# Minibinder variants against a Corynebacterium DUF306 domain-containing protein

Target, a DUF306 domain-containing protein from Corynebacterium (possibly one domain of it): MSITRSCLVVLPAAAVLLSSCGADDGPDRVTGVDWQVTSVGDQNFDAPEQATTRLTLGASSFTGASGCVHFSGNVTWHGSGDSATVTLTDLQTTVEGDCGPADRYNADQLTDILGTPDLRWTVDDSASLREFRLWDSDSPRRSIRFSG

Starting binder, a 93-residue minibinder: NEEDLSEVSIEKVEEIAAMARIVWRVRKAYPGKGSIKYKKAMELLEERAKESNIPRRILKFLKWVIENSDEKEELEEGIEELVEKVKRKAEEQ

Backbone model:
Amino acid sequence: MSITRSCLVVLPAAAVLLSSCGADDGPDRVTGVDWQVTSVGDQNFDAPEQATTRLTLGASSFTGASGCVHFSGNVTWHGSGDSATVTLTDLQTTVEGDCGPADRYNADQLTDILGTPDLRWTVDDSASLREFRLWDSDSPRRSIRFSG
Amino acid sequence: NEEDLSEVSIEKVEEIAAMARIVWRVRKAYPGKGSIKYKKAMELLEERAKESNIPRRILKFLKWVIENSDEKEELEEGIEELVEKVKRKAEEQ
Repeated sequence: MSITRSCLVVLPAAAVLLSSCGADDGPDRVTGVDWQVTSVGDQNFDAPEQATTRLTLGASSFTGASGCVHFSGNVTWHGSGDSATVTLTDLQTTVEGDCGPADRYNADQLTDILGTPDLRWTVDDSASLREFRLWDSDSPRRSIRFSG
Repeated sequence: NEEDLSEVSIEKVEEIAAMARIVWRVRKAYPGKGSIKYKKAMELLEERAKESNIPRRILKFLKWVIENSDEKEELEEGIEELVEKVKRKAEEQ
């Protein structure tokens, strides 16, 4: 039964890679959504801020903006259920045009939290507008709320 | 139901902004970590903001502007943006 031994070796490599590409751990209800930021920490965003402050998370990458500040990087999703976490790495920012202090401040506050490893998250889509939350479990007031 | 910008007196915000300008000048005059004069000036700003019921978000923004403005023009831009935002919120109510 030499084929069984060889198939097991080949199968783990190919199957594991395809399983990691199974973006079930990049949850469908969160990924691909154009999330508008509604609050960062204890700061509630007004309508103009929400309109220009956004985040889109993919299976392996993210993009976002805070006014004229654009940012991007990599996403790693860990675990499932109540203990699921997400980590954003290699965060890079670019400034498009003349960036005012409020946009720079909001970007700094937002990206500081986003750069925290192992952020906890939840999605609540029981209302007409979905709510997504990220937070630092060691300091839960360091949180971001979104609508999408 | 939270510390709403529309509930804060523009007069008090202008007063705190004037103090923020002073704290910024102290930062520029006494550069370096551990400046006792800068720390004291910042503590006075925080105390006055508390006494004037300045929302925490306004104070956090002003402290950020003080620490991240290298030139006076940058400081003034941050203060102007804050004052205009407070005025707009008052009009929306």

## The site and the starting interface

Every structure and every change in binding described here was computed by a model that scores predicted interfaces; nothing was measured, and whether any design really binds is unknown.

The target site combines loops (D42, Q43, N44, D46 and D98, C99, G100) with helical residues (P48, E49 and P101, A102, R104, Y105, D108, Q109). It is rich in acids, with a greasy patch around P101, A102 and Y105.

The binder meets it mainly through helices 3 and 4. On helix 3, R56 and K60 formed salt bridges with target D42, and R57 did so with E49. F61 lay against P101, A102 and Y105, while W64 covered R104 and Y105 and hydrogen-bonded to D108. On helix 4, E77 touched P101, E81 reached the backbone of A102, and K85 paired with D46 and E49. In the N-terminal loop, E2 hydrogen-bonded to N44.

Each variant below was built on the current lead, the best design up to that point.

## E2M and F61I

This variant changed the N-terminal loop and the middle of helix 3, and computed binding went down sharply. E2 had hydrogen-bonded to target N44, and F61 had covered P101, A102 and Y105. The model could not place the new side chains dependably, so their contacts are unknown. One plausible factor is that isoleucine lacks the aromatic ring that faced Y105, but the two mutations were not separated. The starting design remained the lead.

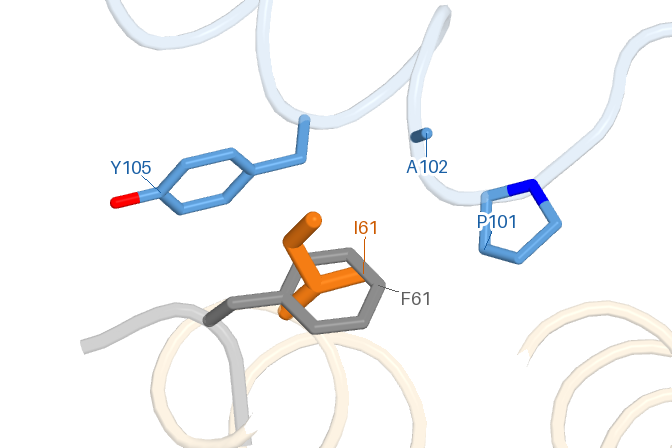
Close-up of F61I, with the old side chain gray, the new one orange, and target residues P101, A102 and Y105 blue. These views use one predicted model apiece and draw its polar contacts as dashes; the text goes by what most predictions agree on, which may be fewer bonds.

## E2R, R56G, K85I and K89N

Together, these four mutations were predicted to be deleterious. R2 only grazed target N44, and the other three new residues held no steady contact. Before, R56 had paired with D42, and K85 with D46 and E49. K60 also exchanged its salt bridge with D42 for a hydrogen bond to Q109. The likely cost was positive charge removed from in front of target acids, though the share of each mutation is unknown. The lead did not change.

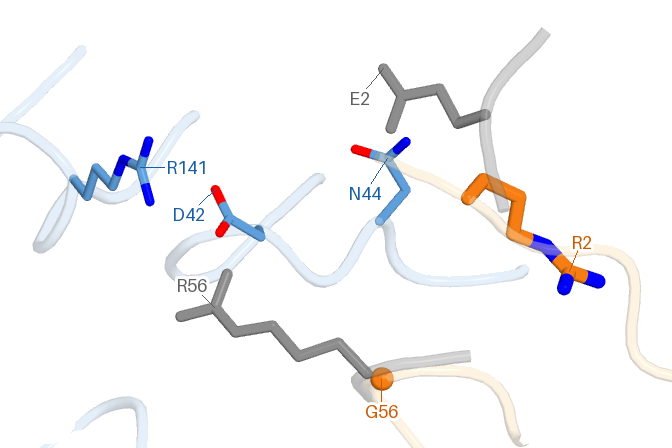
Close-up of E2R and R56G beside target residues D42, N44 and R141.

## E2R, F61M, E81L and K89R

Computed binding fell a long way with this set, which touched the loop, helix 3 and helix 4. In the lead, F61 covered P101, A102 and Y105, and E81 hydrogen-bonded to the backbone of target A102. No trustworthy placement came out for the variant. Leucine cannot make a side-chain hydrogen bond like E81's, which may have contributed, but four mutations moved at once. The starting design was kept.

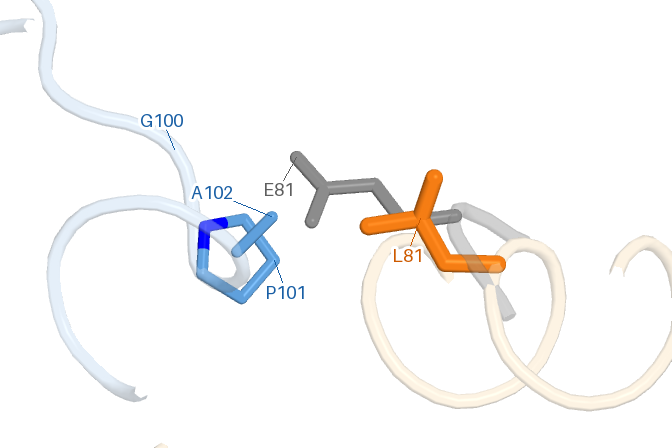
Close-up of E81L beside target residues G100, P101 and A102.

## E77R

This single mutation on helix 4 was predicted to be strongly beneficial, and the variant became the current lead. E77 had only rested on target P101. R77 kept that contact, added G100, and formed a salt bridge with D98. A positive side chain probably suits this spot because the nearby target residue is an acid. The gain came despite losses elsewhere: R57 no longer paired with E49, nor K60 with D42, and E81 left P101.

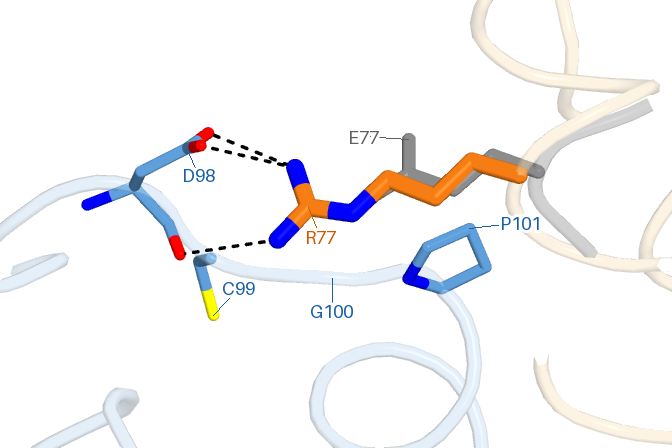
Close-up of E77R beside target residues D98, C99, G100 and P101.

## K37Q and E80R

On helices 2 and 4, this pair was predicted to be very harmful. Neither position had steady contact with the target before or after, so the interface does not explain the drop. The E77R design stayed in the lead.

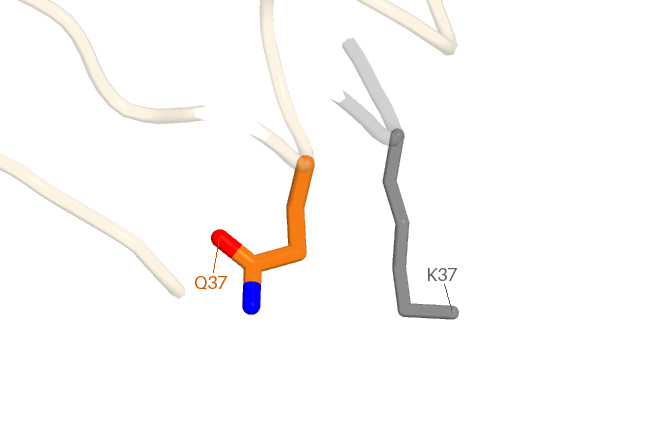
Close-up of K37Q, with no target residue near enough to be drawn.

## F61A and K89A

Computed binding dropped heavily when both residues became alanine. On helix 3, A61 still touched target Y105 but lost P101 and A102. On helix 4, K89 had a salt bridge with D46 in the lead, and A89 had no steady contact. E81 gained some contact with A102. Alanine is small and uncharged, so it probably could not replace either the ring or the lysine; which loss mattered more is unresolved. The lead stood.

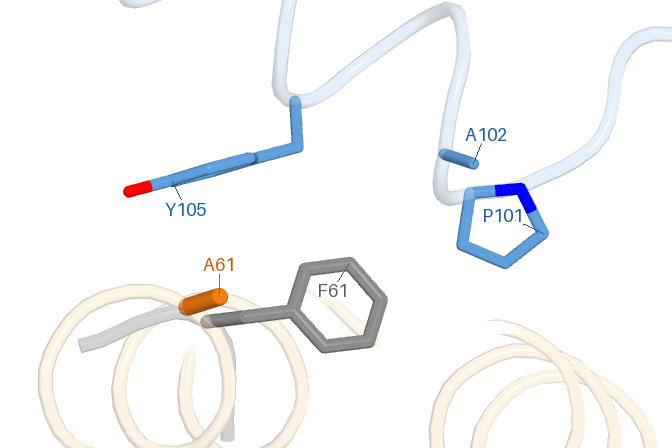
Close-up of F61A beside target residues P101, A102 and Y105.

## G78D and K89Y

Both mutations sit on helix 4, and as a pair they were predicted to be severely deleterious. G78 had merely brushed target P101, while K89 held a salt bridge with D46. The model gave no reliable placement for D78 or Y89. Tyrosine lacks lysine's positive charge, which may be part of the problem beside an acid, but the pair cannot be untangled. Nothing was carried forward.

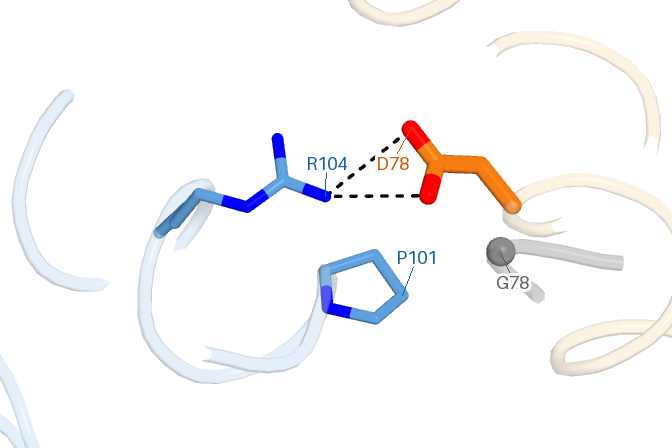
Close-up of G78D beside target residues P101 and R104.

## R77E and E81D

Returning position 77 to glutamate while shortening E81 to aspartate was predicted to be very harmful. E77 kept P101 but lost G100 and the salt bridge with target D98. D81 rested on A102 without the former hydrogen bond to its backbone, and F61 lost P101. Placing an acid near D98 again probably hurt, in keeping with the gain when E77R was made alone; the part played by E81D is unclear. R77 and E81 were retained.

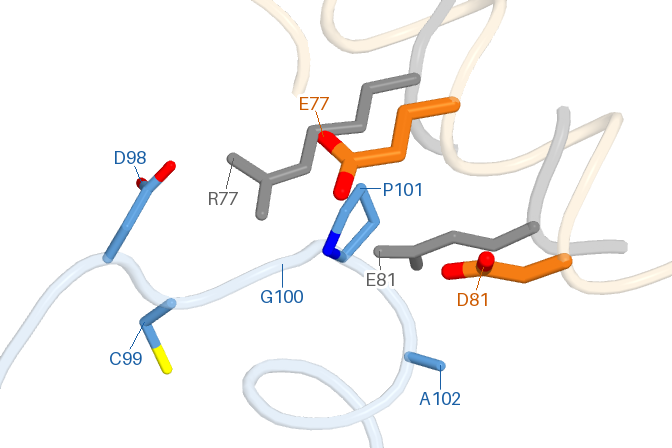
Close-up of R77E and E81D beside target residues D98, C99, G100, P101 and A102.

## E3N

Alone, this N-terminal loop mutation was predicted to be neutral. E3 had no steady contact with the target, and N3 just reached D42. Such a slight new contact fits the lack of change. The lead kept E3.

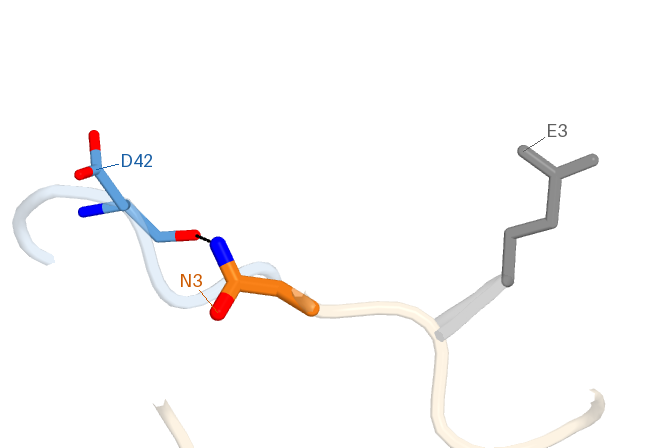
Close-up of E3N, with the old binder laid onto the new pose, beside target residue D42.

## R57Q and E81Q

With these mutations on helices 3 and 4, computed binding went up, and the variant became the current lead. Q57 brushed D42, Q43 and Y105, where R57 had brushed Q43 and N44. Q81 kept the hydrogen bond to the backbone of target A102 and lay against that residue, giving up G100. F61 lost P101. Glutamine is neutral but still polar, which probably let position 81 keep its hydrogen bond. The credit belongs to the pair.

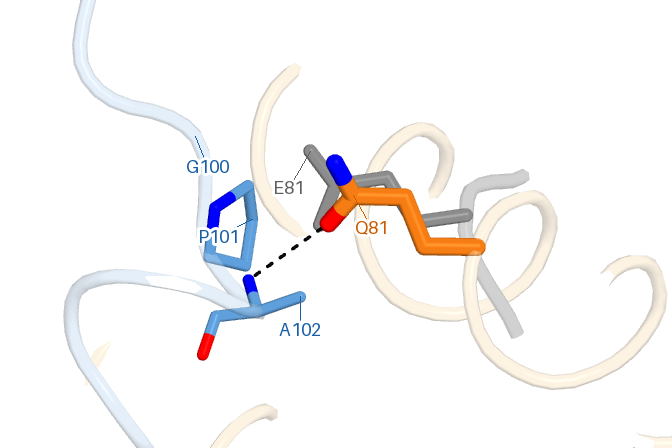
Close-up of E81Q beside target residues G100, P101 and A102.

## E92A

Near the end of helix 4, this mutation was predicted to be harmless, with no real change either way. Neither side chain had steady contact with the target, which fits the result. E92 stayed in the lead.

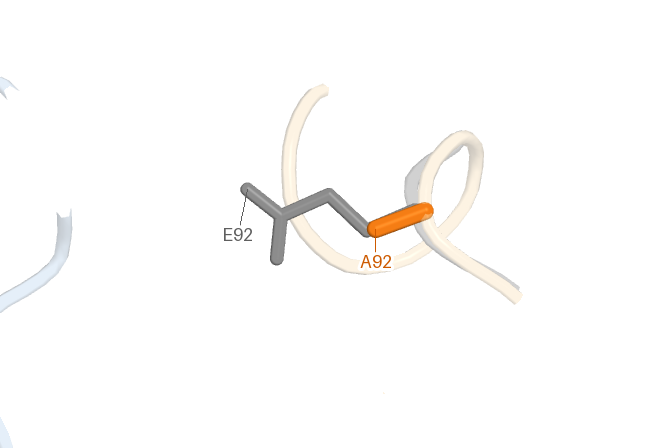
Close-up of E92A, with no target residue near enough to be drawn.

## N1Q, F61L, W64E and G78F

This set was predicted to be harmful, and the binder settled in a different pose. In the lead, F61 lay on A102 and Y105, while W64 covered P101, R104, Y105 and D108 and hydrogen-bonded to D108. None of the four new residues held steady contact. Replacing tryptophan with an acid near target D108 probably did not help, but the shifted pose prevents a finer account. The lead was unchanged.

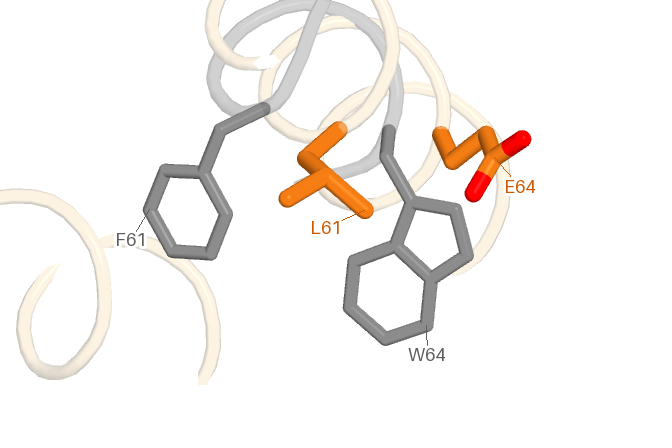
Close-up of W64E and F61L, with the old binder laid onto the new pose and no target residue near enough to be drawn.

## K60W and F61R

Computed binding went down when these helix 3 neighbors changed together. K60 lost its hydrogen bond to target Q109, and W60 only skimmed Y105 and Q109. R61 still lay against Y105 but left A102. Elsewhere, Q81 gained P101 and R77 lost G100. Arginine has no aromatic ring to offer Y105, a possible weakness, though K60W may matter as much. Both original residues were kept.

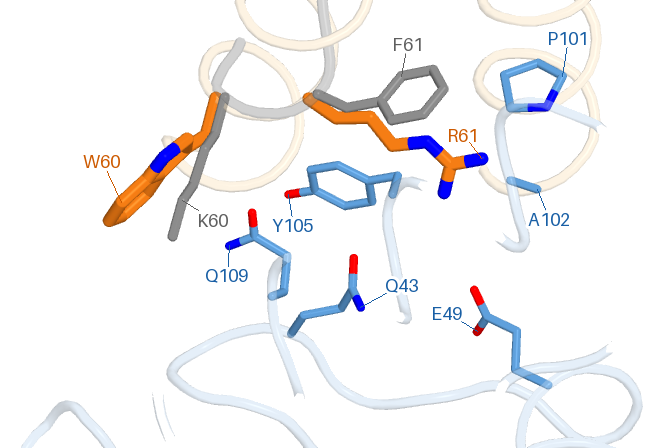
Close-up of F61R and K60W beside target residues Q43, E49, P101, A102, Y105 and Q109.

## K40E

Reversing the charge here, on helix 2, was predicted to be neutral. The position had no steady contact with the target in either form, so little effect at the interface is unsurprising. K40 remained.

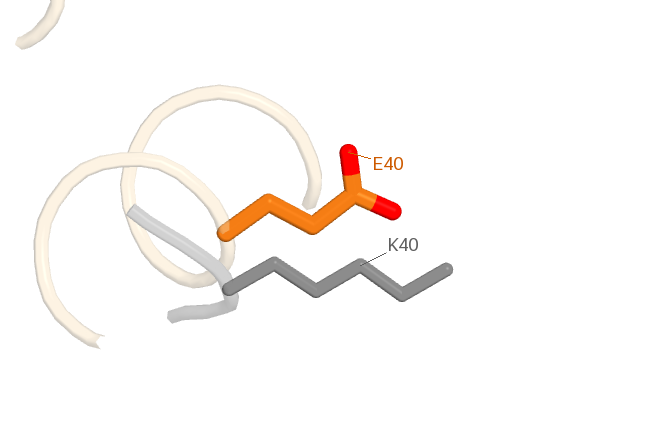
Close-up of K40E, with no target residue near enough to be drawn.

## E3N, I36P, K37P and F61Y

Computed binding rose with this combination, which became the current lead. N3 now hydrogen-bonded to the backbone of target D42, which E3 had only grazed. Y61 kept its contact with Y105 but lost A102. P36 and P37, on helix 2, touched nothing on the target. The new hydrogen bond may have helped, but E3N alone had made no difference earlier, so the gain belongs to the set.

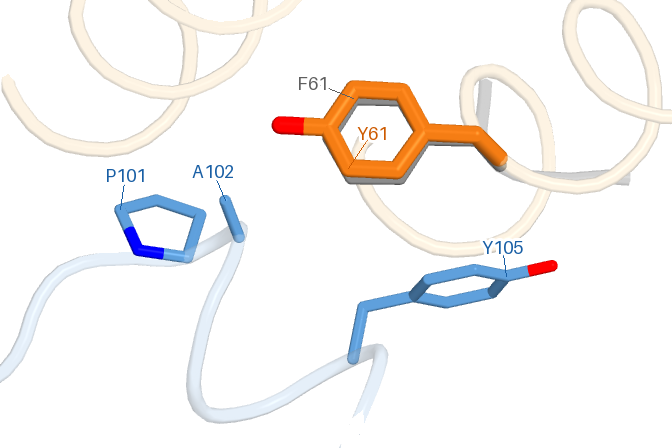
Close-up of F61Y beside target residues P101, A102 and Y105.

## N3L, Y61F, N68V and R77Y

This variant was predicted to be strongly deleterious. L3 lost the hydrogen bond to the backbone of D42, and Y77 lost both the salt bridge and the hydrogen bond to D98, though it touched G100 and P101. F61 regained P101 alongside Y105, V68 lost a faint contact with R104, and W64 lost its hydrogen bond to D108. Tyrosine cannot replace arginine's charge beside D98, a likely contributor among several. The lead held.

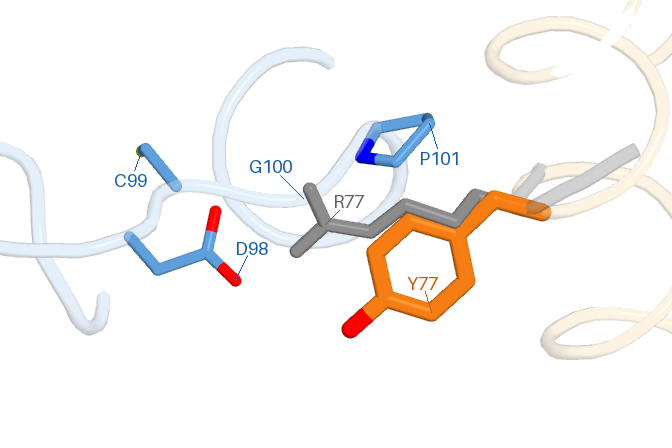
Close-up of R77Y beside target residues D98, C99, G100 and P101.

## L5P and Y38L

In the N-terminal loop and helix 2, this pair was predicted to be neutral. Neither position touched the target before or after. Q57 picked up contact with D42, with no visible benefit. L5 and Y38 were left in place.

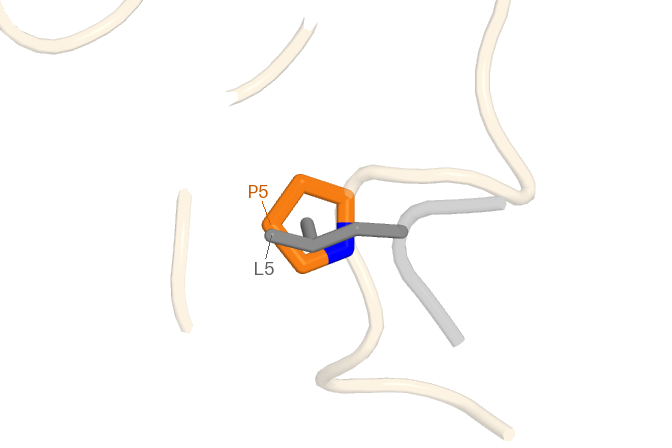
Close-up of L5P, with no target residue near enough to be drawn.

## The final design

The best design overall is the variant that added E3N, I36P, K37P and F61Y to the earlier E77R, R57Q and E81Q. Its computed binding is far better than that of the starting design, and its predicted interface is confident.

Final binder: NENDLSEVSIEKVEEIAAMARIVWRVRKAYPGKGSPPYKKAMELLEERAKESNIPRQILKYLKWVIENSDEKEELERGIEQLVEKVKRKAEEQ

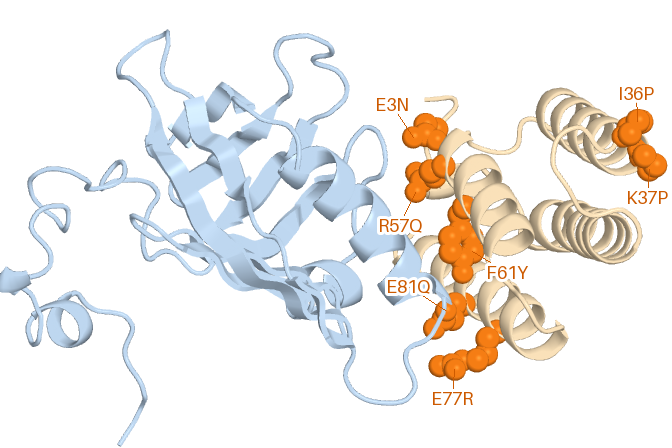
The whole final complex, with the target pale blue, the binder pale orange, and the side chains that differ from the start shown as orange spheres.

## What this target wants from a binder

The predictions favor positive side chains facing the target's acids. The clearest case is position 77, where arginine beside D98 brought a large predicted gain on its own, and both variants that removed it fared far worse. In the final model, R56 also pairs with D42, K85 with E49 and R88 with D46. Losing R56 and K85 together accompanied a predicted drop, but other mutations were present.

Position 61 seems to want an aromatic ring against Y105. Phenylalanine and tyrosine both appeared in leads, while isoleucine, methionine, alanine, leucine and arginine appeared only in losing variants, always with other mutations. W64 is best kept for its broad contact and its hydrogen bond to D108, although it was tested only within a set.

Polar side chains suit position 81, where glutamine reaches the backbone of A102, and position 3, where asparagine reaches that of D42. K60 is worth keeping for its hydrogen bond to Q109. These preferences are less certain, since the supporting gains came from combinations.

The main things to avoid are an acid at position 77 and the loss of the ring at position 61. Positions away from the target often tolerated change, but K37Q with E80R shows that lack of contact does not guarantee safety.